Interviewer: The target is a NIPSNAP family protein from Enterobacterales: MPNVIEVLQYTLNPGTGDAFHSVMKCQSVPLHTSCGINVLRFGNSLHDNDNYYLVREFENLAKMEAVLAQFYADSRWREGPRSEIISMIQESHRVVMSGDLPIA

The starting binder is a nanobody, numbered sequentially along its chain: DVQLVESGGGLVQPGGSLRLSCAASESLSSNRGMAWYRQGPGEQRELVAVIFYYGSIDYADSVKGRFTISRDNAKNMVYLLMSNLRPEDTAVYYCNRLKGGPWGQGTQVTVSS

The predicted pose of the binder on its target:
């Protein structure tokens, strides 16, 4: 059974791209790792610094939902980076795809 | 809102050092990330350095190895020690919460021979 890849795109408040990346790099992604969540890539879009991506990998859809629910309920998230992160996001979009899909 | 007052700027020669201070009107412990920003003539304000409450630090590539951010939570102070200053570091420097808020007047740093 192939793993699943979740791709998140964030449209950030204007001028917040670097601040958002600092929170992701210093707080959120390390917390993901400590919770066993595999972050494959994250960063600002090259074409628009206030457009941001986060790519996470999970074993399957059911595990993705369970692991994420646990992660976002964790006090280290809720009392840590959550406030800064959500304050900078205008919109978010989510795509979940098979990890076996070829990159053409 | 938290009032932030920047100080410590001035005129300095290339290679010189300055220490900027940021005094907050209330406890900084409720704000997870505190940052220094700068804005040069005709430029957008840019992030220079971030310090999180428990000590994690991030720097812009242009200042890594030359600038040091620190905080004193008991005194509600954030500092920026700037060493080996270059003309391109000339800017008004601002302190703010990483998630934003009202901007202070800033403190001018001018690096010129």
């Amino acid at each position: 059974m192939p793993n699943v890849i979740e791709v998140l795109q964030y449209t950030l408040n204007p001028g917040t791209g670097d601040a958002f990346h600092s929170v992701m790099k210093c707080q959120s992604v390390p917390l993901h790792t400590s919770c066993g969540i595999n972050v494959l890539r994250f960063g600002n879009s090259l074409h628009d610094n206030d457009n941001y991506y986060l790519v996470r990998e999970f074993e399957n859809l059911a595990k993705m939902e369970a692991v994420l629910a646990q992660f976002y309920a964790d006090s280290r998230w809720r009392e840590g980076p959550r406030s800064e992160i959500i304050s900078m996001i205008q919109e978010s979009h989510r795509v979940v795809m098979s990890g076996d899909l070829p990159i053409a | 809102d938290v009032q932030l007052v920047e100080s410590g700027g001035g005129l300095v020669q290339p290679g010189g050092s300055l220490r900027l201070s940021c005094a907050a009107s209330e406890s900084l412990s409720s704000n997870r990330g505190m940052a220094w920003y700068r804005q040069g003539p005709g430029e957008q304000r840019e992030l220079v350095a971030v310090i999180f409450y428990y000590g994690s630090i991030d720097y812009a590539d242009s200042v890594k190895g030359r600038f040091t951010i620190s905080r004193d939570n008991a005194k509600n102070m954030v500092y920026l020690l700037m060493s080996n200053l270059r003309p391109e570091d000339t800017a008004v420097y601002y302190c703010n919460r990483l998630k934003g808020g009202p901007w202070g007047q800033g403190t001018q740093v001018t690096v010129s021979s």

Designer: All the structures and binding effects are predictions drawn from modelled interfaces, and none is measured.

Interviewer: In the binder's CDR3 loop, K99 hydrogen-bonds to the target's S83 and rests against E84 and S87. Does K99Q undermine what the starting design does well?

Designer: Yes, predicted binding falls sharply, and the variant has no reliable placement on the target. Losing a positive charge beside acidic E84 may be costly in this setting. The starting design remains our template, the best so far.

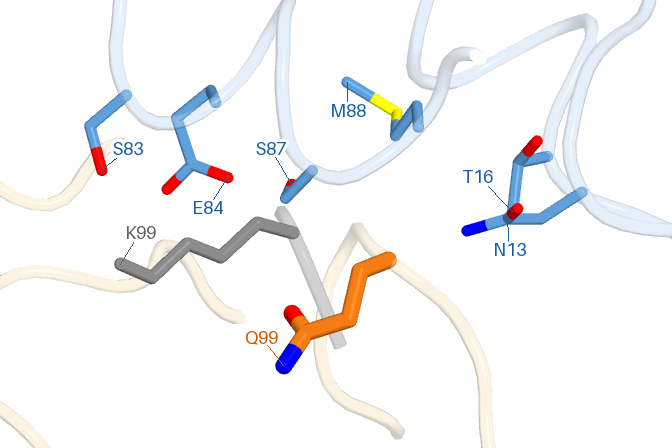
K99Q is shown with the old side chain gray, the new one orange, and target residues, including S83, E84 and S87, blue. Here and below, any dashes link polar atoms that lie close in one sampled model; the description keeps to bonds found in a majority of the models.

Interviewer: The binder's F52, in CDR2, lies against the target's S22, V23, C26 and Q27, while its L98, in CDR3, meets target A19 and V23. How does F52T+L98M+K99Y change affinity?

Designer: It is predicted to lower it greatly, leaving no clear binding mode. Three contacting side chains change together, so I cannot single one out.

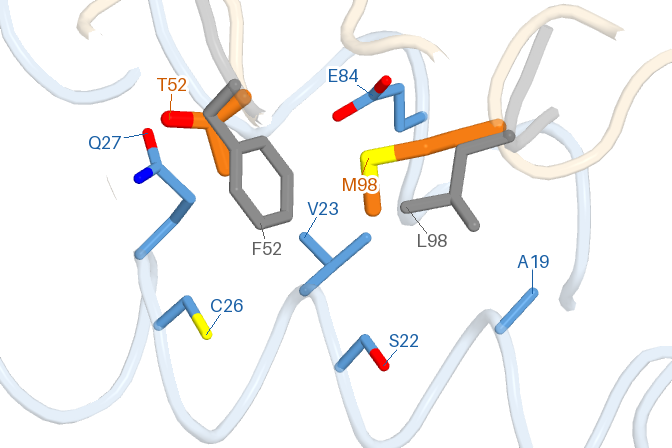
F52T and L98M are overlaid on the template's pose beside target A19, V23, C26 and Q27.

Interviewer: In CDR1, the binder's R32 grazes target E79, G80 and E84, and its G33 backbone hydrogen-bonds to E84. My colleague thinks R32K+G33Y+F52H binds more poorly than the template. Do you agree?

Designer: Yes, it is predicted to bind more weakly, and its placement is uncertain. Tyrosine might crowd the backbone bond, or polar histidine might suit target V23 poorly, but these effects are not separated.

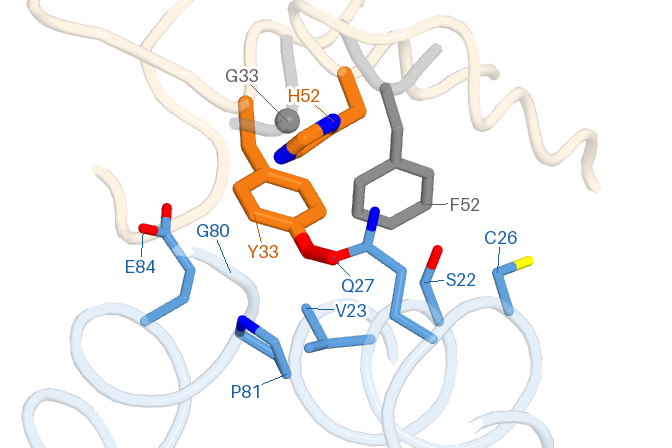
F52H and G33Y appear with target V23, C26, Q27 and E84.

Interviewer: The binder's Y53, in CDR2, makes no consistent contact. Will the target be bound less tightly after Y53W?

Designer: Yes, far less tightly in the prediction, with no dependable pose. The contacts don't explain this, though the larger ring may be hard to accommodate in this version of the loop.

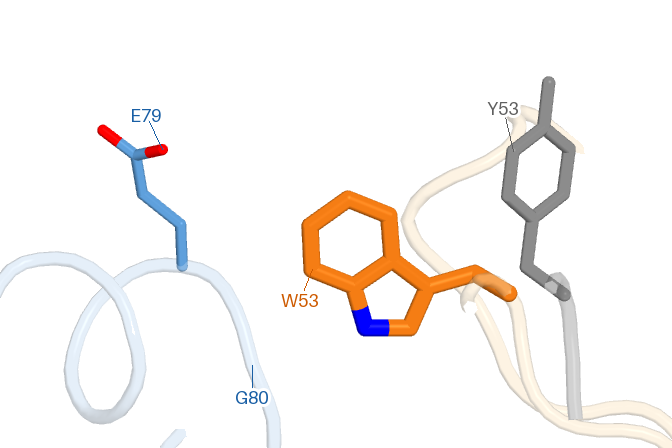
Y53W is shown with target E79 and G80.

Interviewer: Does L98W undermine what the template achieves with leucine against target A19 and V23?

Designer: Yes, modelled binding is much weaker, and no convincing complex forms. Those small hydrophobic residues lie on a helix, where I suspect there is room for leucine but too little for tryptophan's rigid double ring.

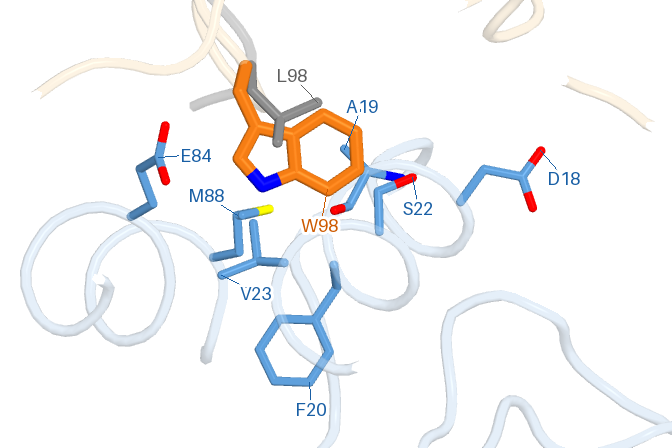
L98W is overlaid on the template's pose near target A19, V23 and M88.

Interviewer: How does F52L change affinity, replacing the ring that lies against target S22, V23, C26 and Q27?

Designer: It is predicted to raise it, so F52L enters the template. Leucine keeps the contacts with V23, C26 and Q27. The binder's Y53 now hydrogen-bonds through its backbone to target Q27, and also leans on E79 and bonds to that residue's backbone. A smaller but still hydrophobic side chain may let CDR2 settle more closely.

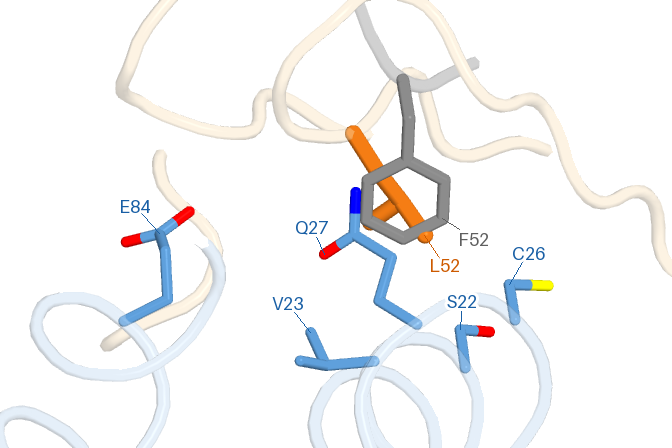
F52L is shown with target S22, V23, C26 and Q27.

Interviewer: In this template, binder Y53 touches target Q27, E79 and G80, while binder I57, also in CDR2, has no stable contact. Binder K99 rests on target S87 and bonds through its backbone to N13. Is my colleague justified in expecting poorer binding from Y53W+I57T+K99Q?

Designer: Yes, the prediction is weaker binding. W53 only brushes target E79, T57 only brushes C26, and Q99 keeps lysine's contacts. Binder V50 gains contact with target S22, but L52 loses target C26. CDR2 seems to sit less well, though no single edit can be blamed.

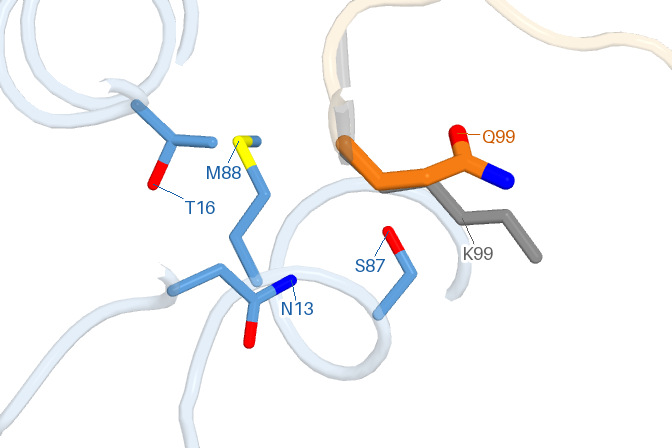
K99Q, one of this design's edits, appears with target N13 and S87.

Interviewer: Will the target be held less tightly after K99Q alone, at that contact with its N13 and S87?

Designer: Yes, less tightly, as modelled. Glutamine preserves both contacts, and binder V50 and Y54 pick up target S22 and G80 respectively. But L52 again loses target C26, which suggests that an edit in CDR3 can shift how CDR2 sits.

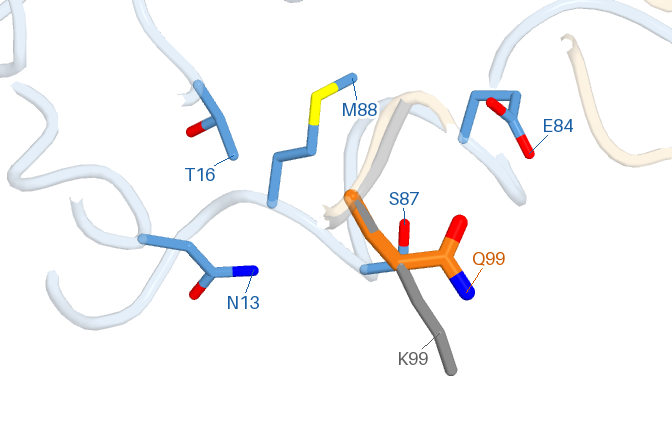
K99Q is shown with target N13, E84 and S87.

Interviewer: Binder G33 bonds to target E84, Y53 engages target Q27, E79 and G80, and its CDR2 neighbor Y54 skims E79. Does G33A+Y53W+Y54M undermine that arrangement?

Designer: Yes, predicted binding drops. A33 keeps the backbone bond and presses against E84, W53 keeps tyrosine's hydrogen bonds and lies on Q27 and G80, and M54 finds no lasting partner. Binder L98 loses a contact with E84, perhaps displaced by alanine's methyl group, but the contacts give no clear cause.

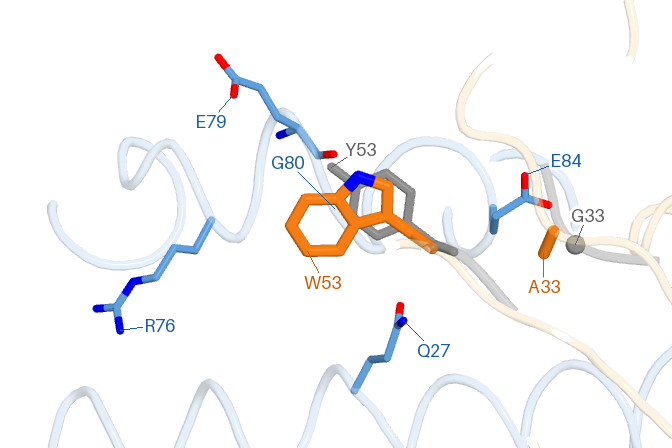
Y53W and G33A appear with target Q27, E79, G80 and E84.

Interviewer: How does Y54N change affinity, given that the tyrosine only skims target E79?

Designer: Computed affinity falls steeply, and the binder has no well-defined position. So faint a contact doesn't account for that. Asparagine may alter the loop's preferred shape.

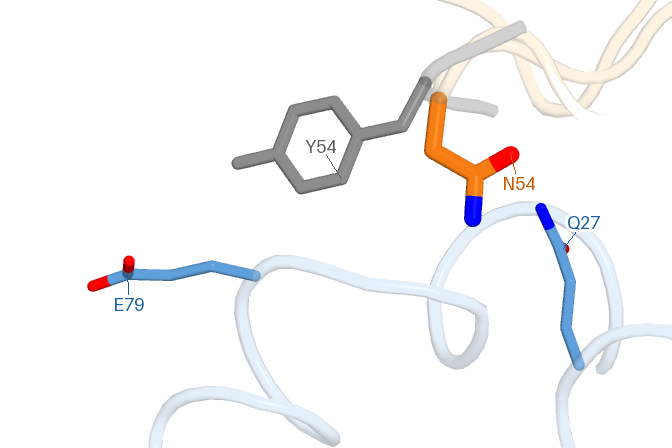
Y54N is overlaid on the template's pose with target Q27 and E79.

Interviewer: Binder R32 grazes target E84, Y53 bonds to target Q27 and E79, and K99 meets target N13 and S87. My colleague expects R32N+Y53H+K99L to bind more poorly. What is your opinion?

Designer: The prediction agrees, by a wide margin, and offers no trustworthy pose. Removing two positive charges near an acidic stretch of the target could hurt, as could shrinking the ring at 53.

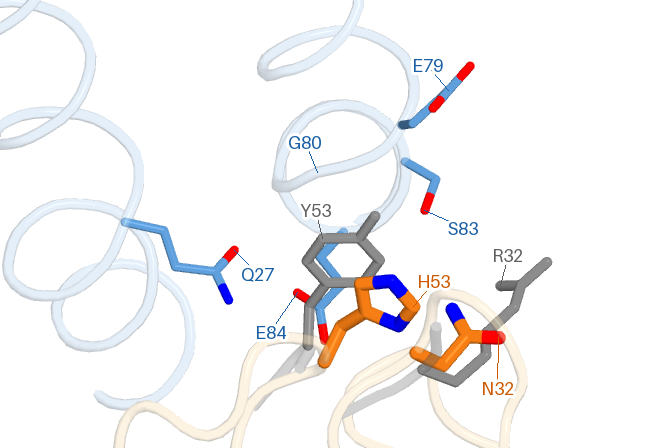
Y53H and R32N appear with target Q27, E79 and E84.

Interviewer: Binder G33 bonds to target E84, V50 in CDR2 just reaches target S22, and L52 covers target V23, C26 and Q27. Will binding be looser after G33D+V50Y+L52V?

Designer: Yes, it is expected to be far looser, with no settled arrangement. Aspartate could repel E84, tyrosine could crowd S22, and valine may lack leucine's reach. Any of these might contribute.

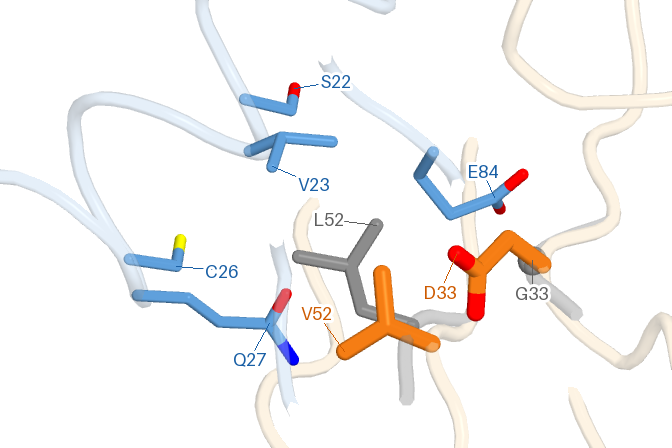
L52V and G33D are overlaid on the template's pose beside target V23, C26, Q27 and E84.

Interviewer: Does Y54L, replacing the ring that skims target E79, undermine the template?

Designer: No, it is predicted to build on it, and Y54L joins F52L in the template. L54 has no persistent contact itself. Binder R32 now rests against target E84, while Y53 loses its bond and packing with target E79. That exchange doesn't readily explain the gain. Since asparagine fares so differently, a hydrophobic residue here may help shape the loop.

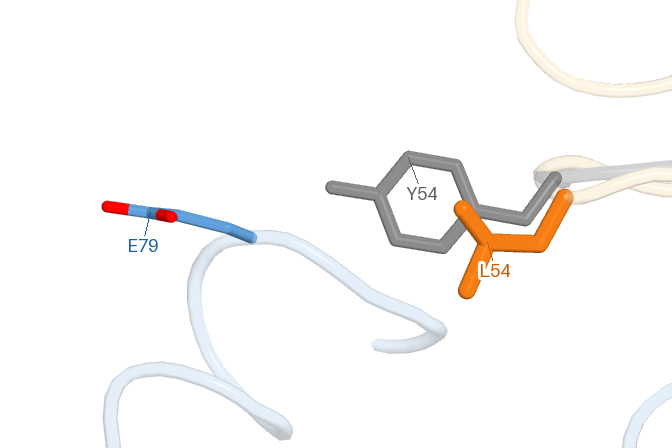
Y54L is shown with target E79.

Interviewer: Binder Y53 now has just its backbone bond to target Q27, G55 in CDR2 has no regular partner, and K99 still meets target N13 and S87. How does Y53W+G55D+K99Q change affinity?

Designer: Predicted affinity rises, and all three edits enter the template. W53 keeps the backbone bond and spreads over target Q27, E79 and G80. D55 makes no consistent contact, and Q99 retains lysine's. Binder R32 gains a salt bridge to target E84 and both packs against and hydrogen-bonds to S83, while binder L98 loses target M88. Y53W and K99Q each hurt earlier templates, so their effects seem to depend on the surrounding sequence, but this design cannot divide the credit.

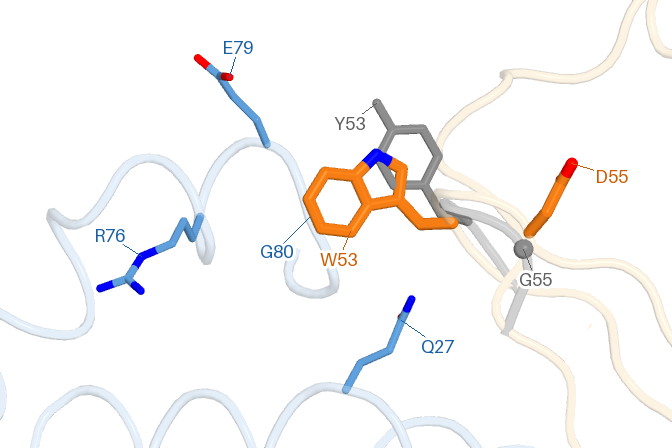
Y53W and G55D appear with target Q27, R76, E79 and G80.

Interviewer: Binder Q99 bonds through its backbone to target N13 and rests on S87. Is Q99N a poorer binder, as my colleague suspects?

Designer: No, predicted binding is comparable, and the template keeps Q99. Asparagine holds both contacts, and binder L98 regains target M88. A shorter neutral amide apparently serves about as well.

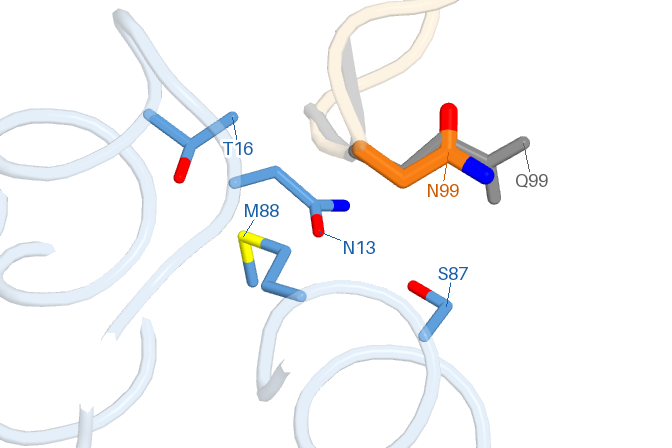
Q99N is shown with target N13, S87 and M88.

Interviewer: Will the target be bound less tightly after W53G removes the ring lying across its Q27, E79 and G80?

Designer: Yes, much less tightly by prediction, and no reliable pose remains. Glycine probably both gives up that packing and loosens the loop. This argues for a substantial side chain here, without showing that tryptophan beats tyrosine.

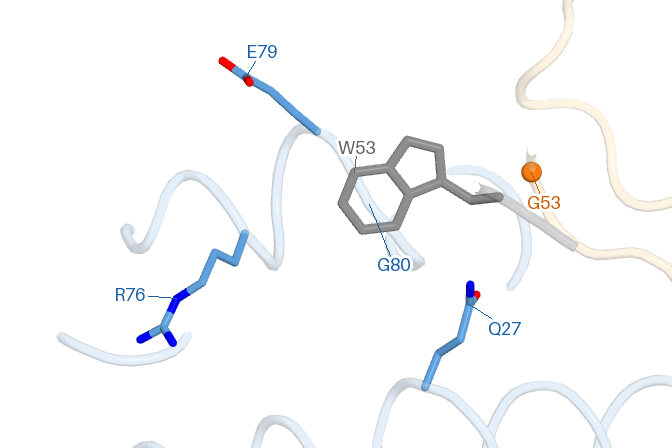
W53G is overlaid on the template's pose with target Q27, E79 and G80.

Interviewer: Q99K restores the original lysine beside target N13 and S87. Does it undermine what the template does well?

Designer: Yes, the predicted loss is large. Lysine makes the same contacts and binder L98 regains target M88, but binder R32 loses its hold on target S83 and its packing against E84. So glutamine does matter in this template, although lysine is preferred in earlier ones. Perhaps a second positive charge interferes once R32 sits against that helix.

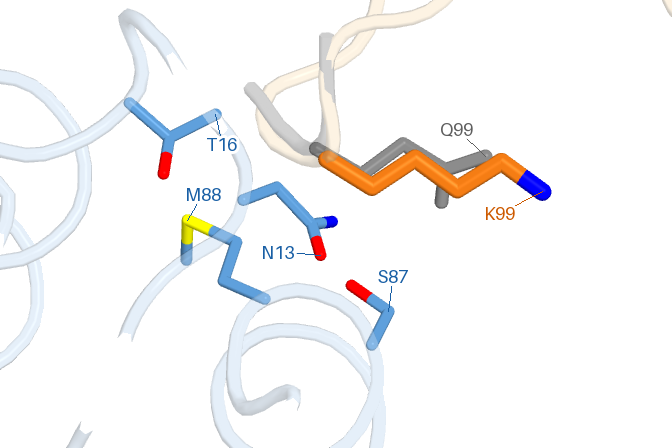
Q99K is shown with target N13, S87 and M88.

Interviewer: How does Q99Y change affinity, at the same contact with target N13 and S87?

Designer: It is predicted to lower it greatly. Tyrosine lies against target S87 and M88 but loses the backbone bond to N13, and binder R32 gives up the same contacts as with lysine. Tyrosine is uncharged, so size or reach may explain both results better than charge alone.

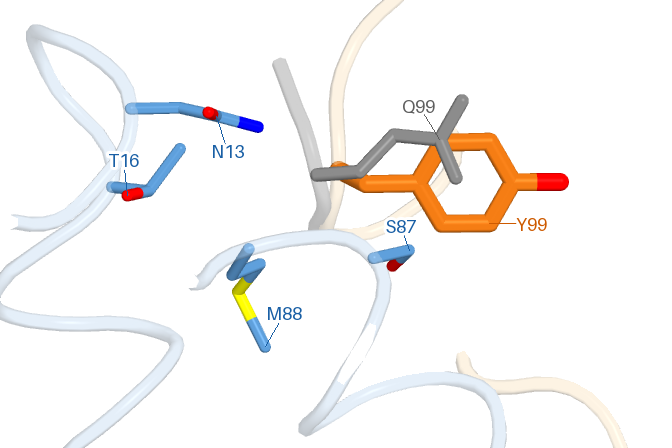
Q99Y appears with target N13, S87 and M88.

Interviewer: Which design comes out best overall?

Designer: The one carrying F52L+Y53W+Y54L+G55D+K99Q. It is predicted to bind far better than the start, with a confidently modelled interface. Its sequence is: DVQLVESGGGLVQPGGSLRLSCAASESLSSNRGMAWYRQGPGEQRELVAVILWLDSIDYADSVKGRFTISRDNAKNMVYLLMSNLRPEDTAVYYCNRLQGGPWGQGTQVTVSS

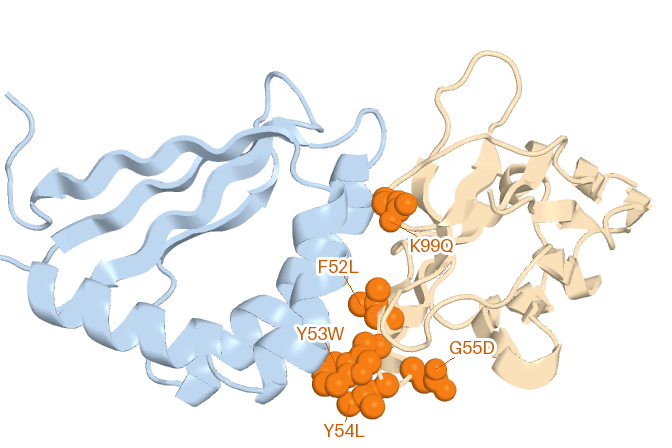
The whole final complex is shown with the target pale blue, the binder pale orange, and side chains that differ from the start as orange spheres.

Interviewer: What does this target want from a binder?

Designer: The predictions favor a binder that spans two helical stretches. On one, binder L52 covers target V23, C26 and Q27, L98 meets target A19, and framework L47 meets target D18. Binder D58 adds a hydrogen bond to target S22 and a salt bridge to K25, though neither L47 nor D58 is tested by an edit. On the other, binder R32 pairs with target E84 and hydrogen-bonds to S83 and S87, while the binder's G33 backbone also bonds to E84. Binder W53 bridges the two stretches, from target Q27 to E79 and G80.

For the binder's side chains, the predictions favor leucine at 52 and 98, and also at 54, where it seems to act indirectly. In the final setting they favor a large aromatic at 53 and a neutral amide at 99. They argue against tryptophan at 98, asparagine at 54, glycine at 53 and, once R32 is engaged, lysine or tyrosine at 99. Keeping R32 and G33 looks prudent, though they change only alongside other edits. The preference at 99, and possibly at 53, depends on the rest of the binder, so an edit that loses in one template can deserve another look in the next.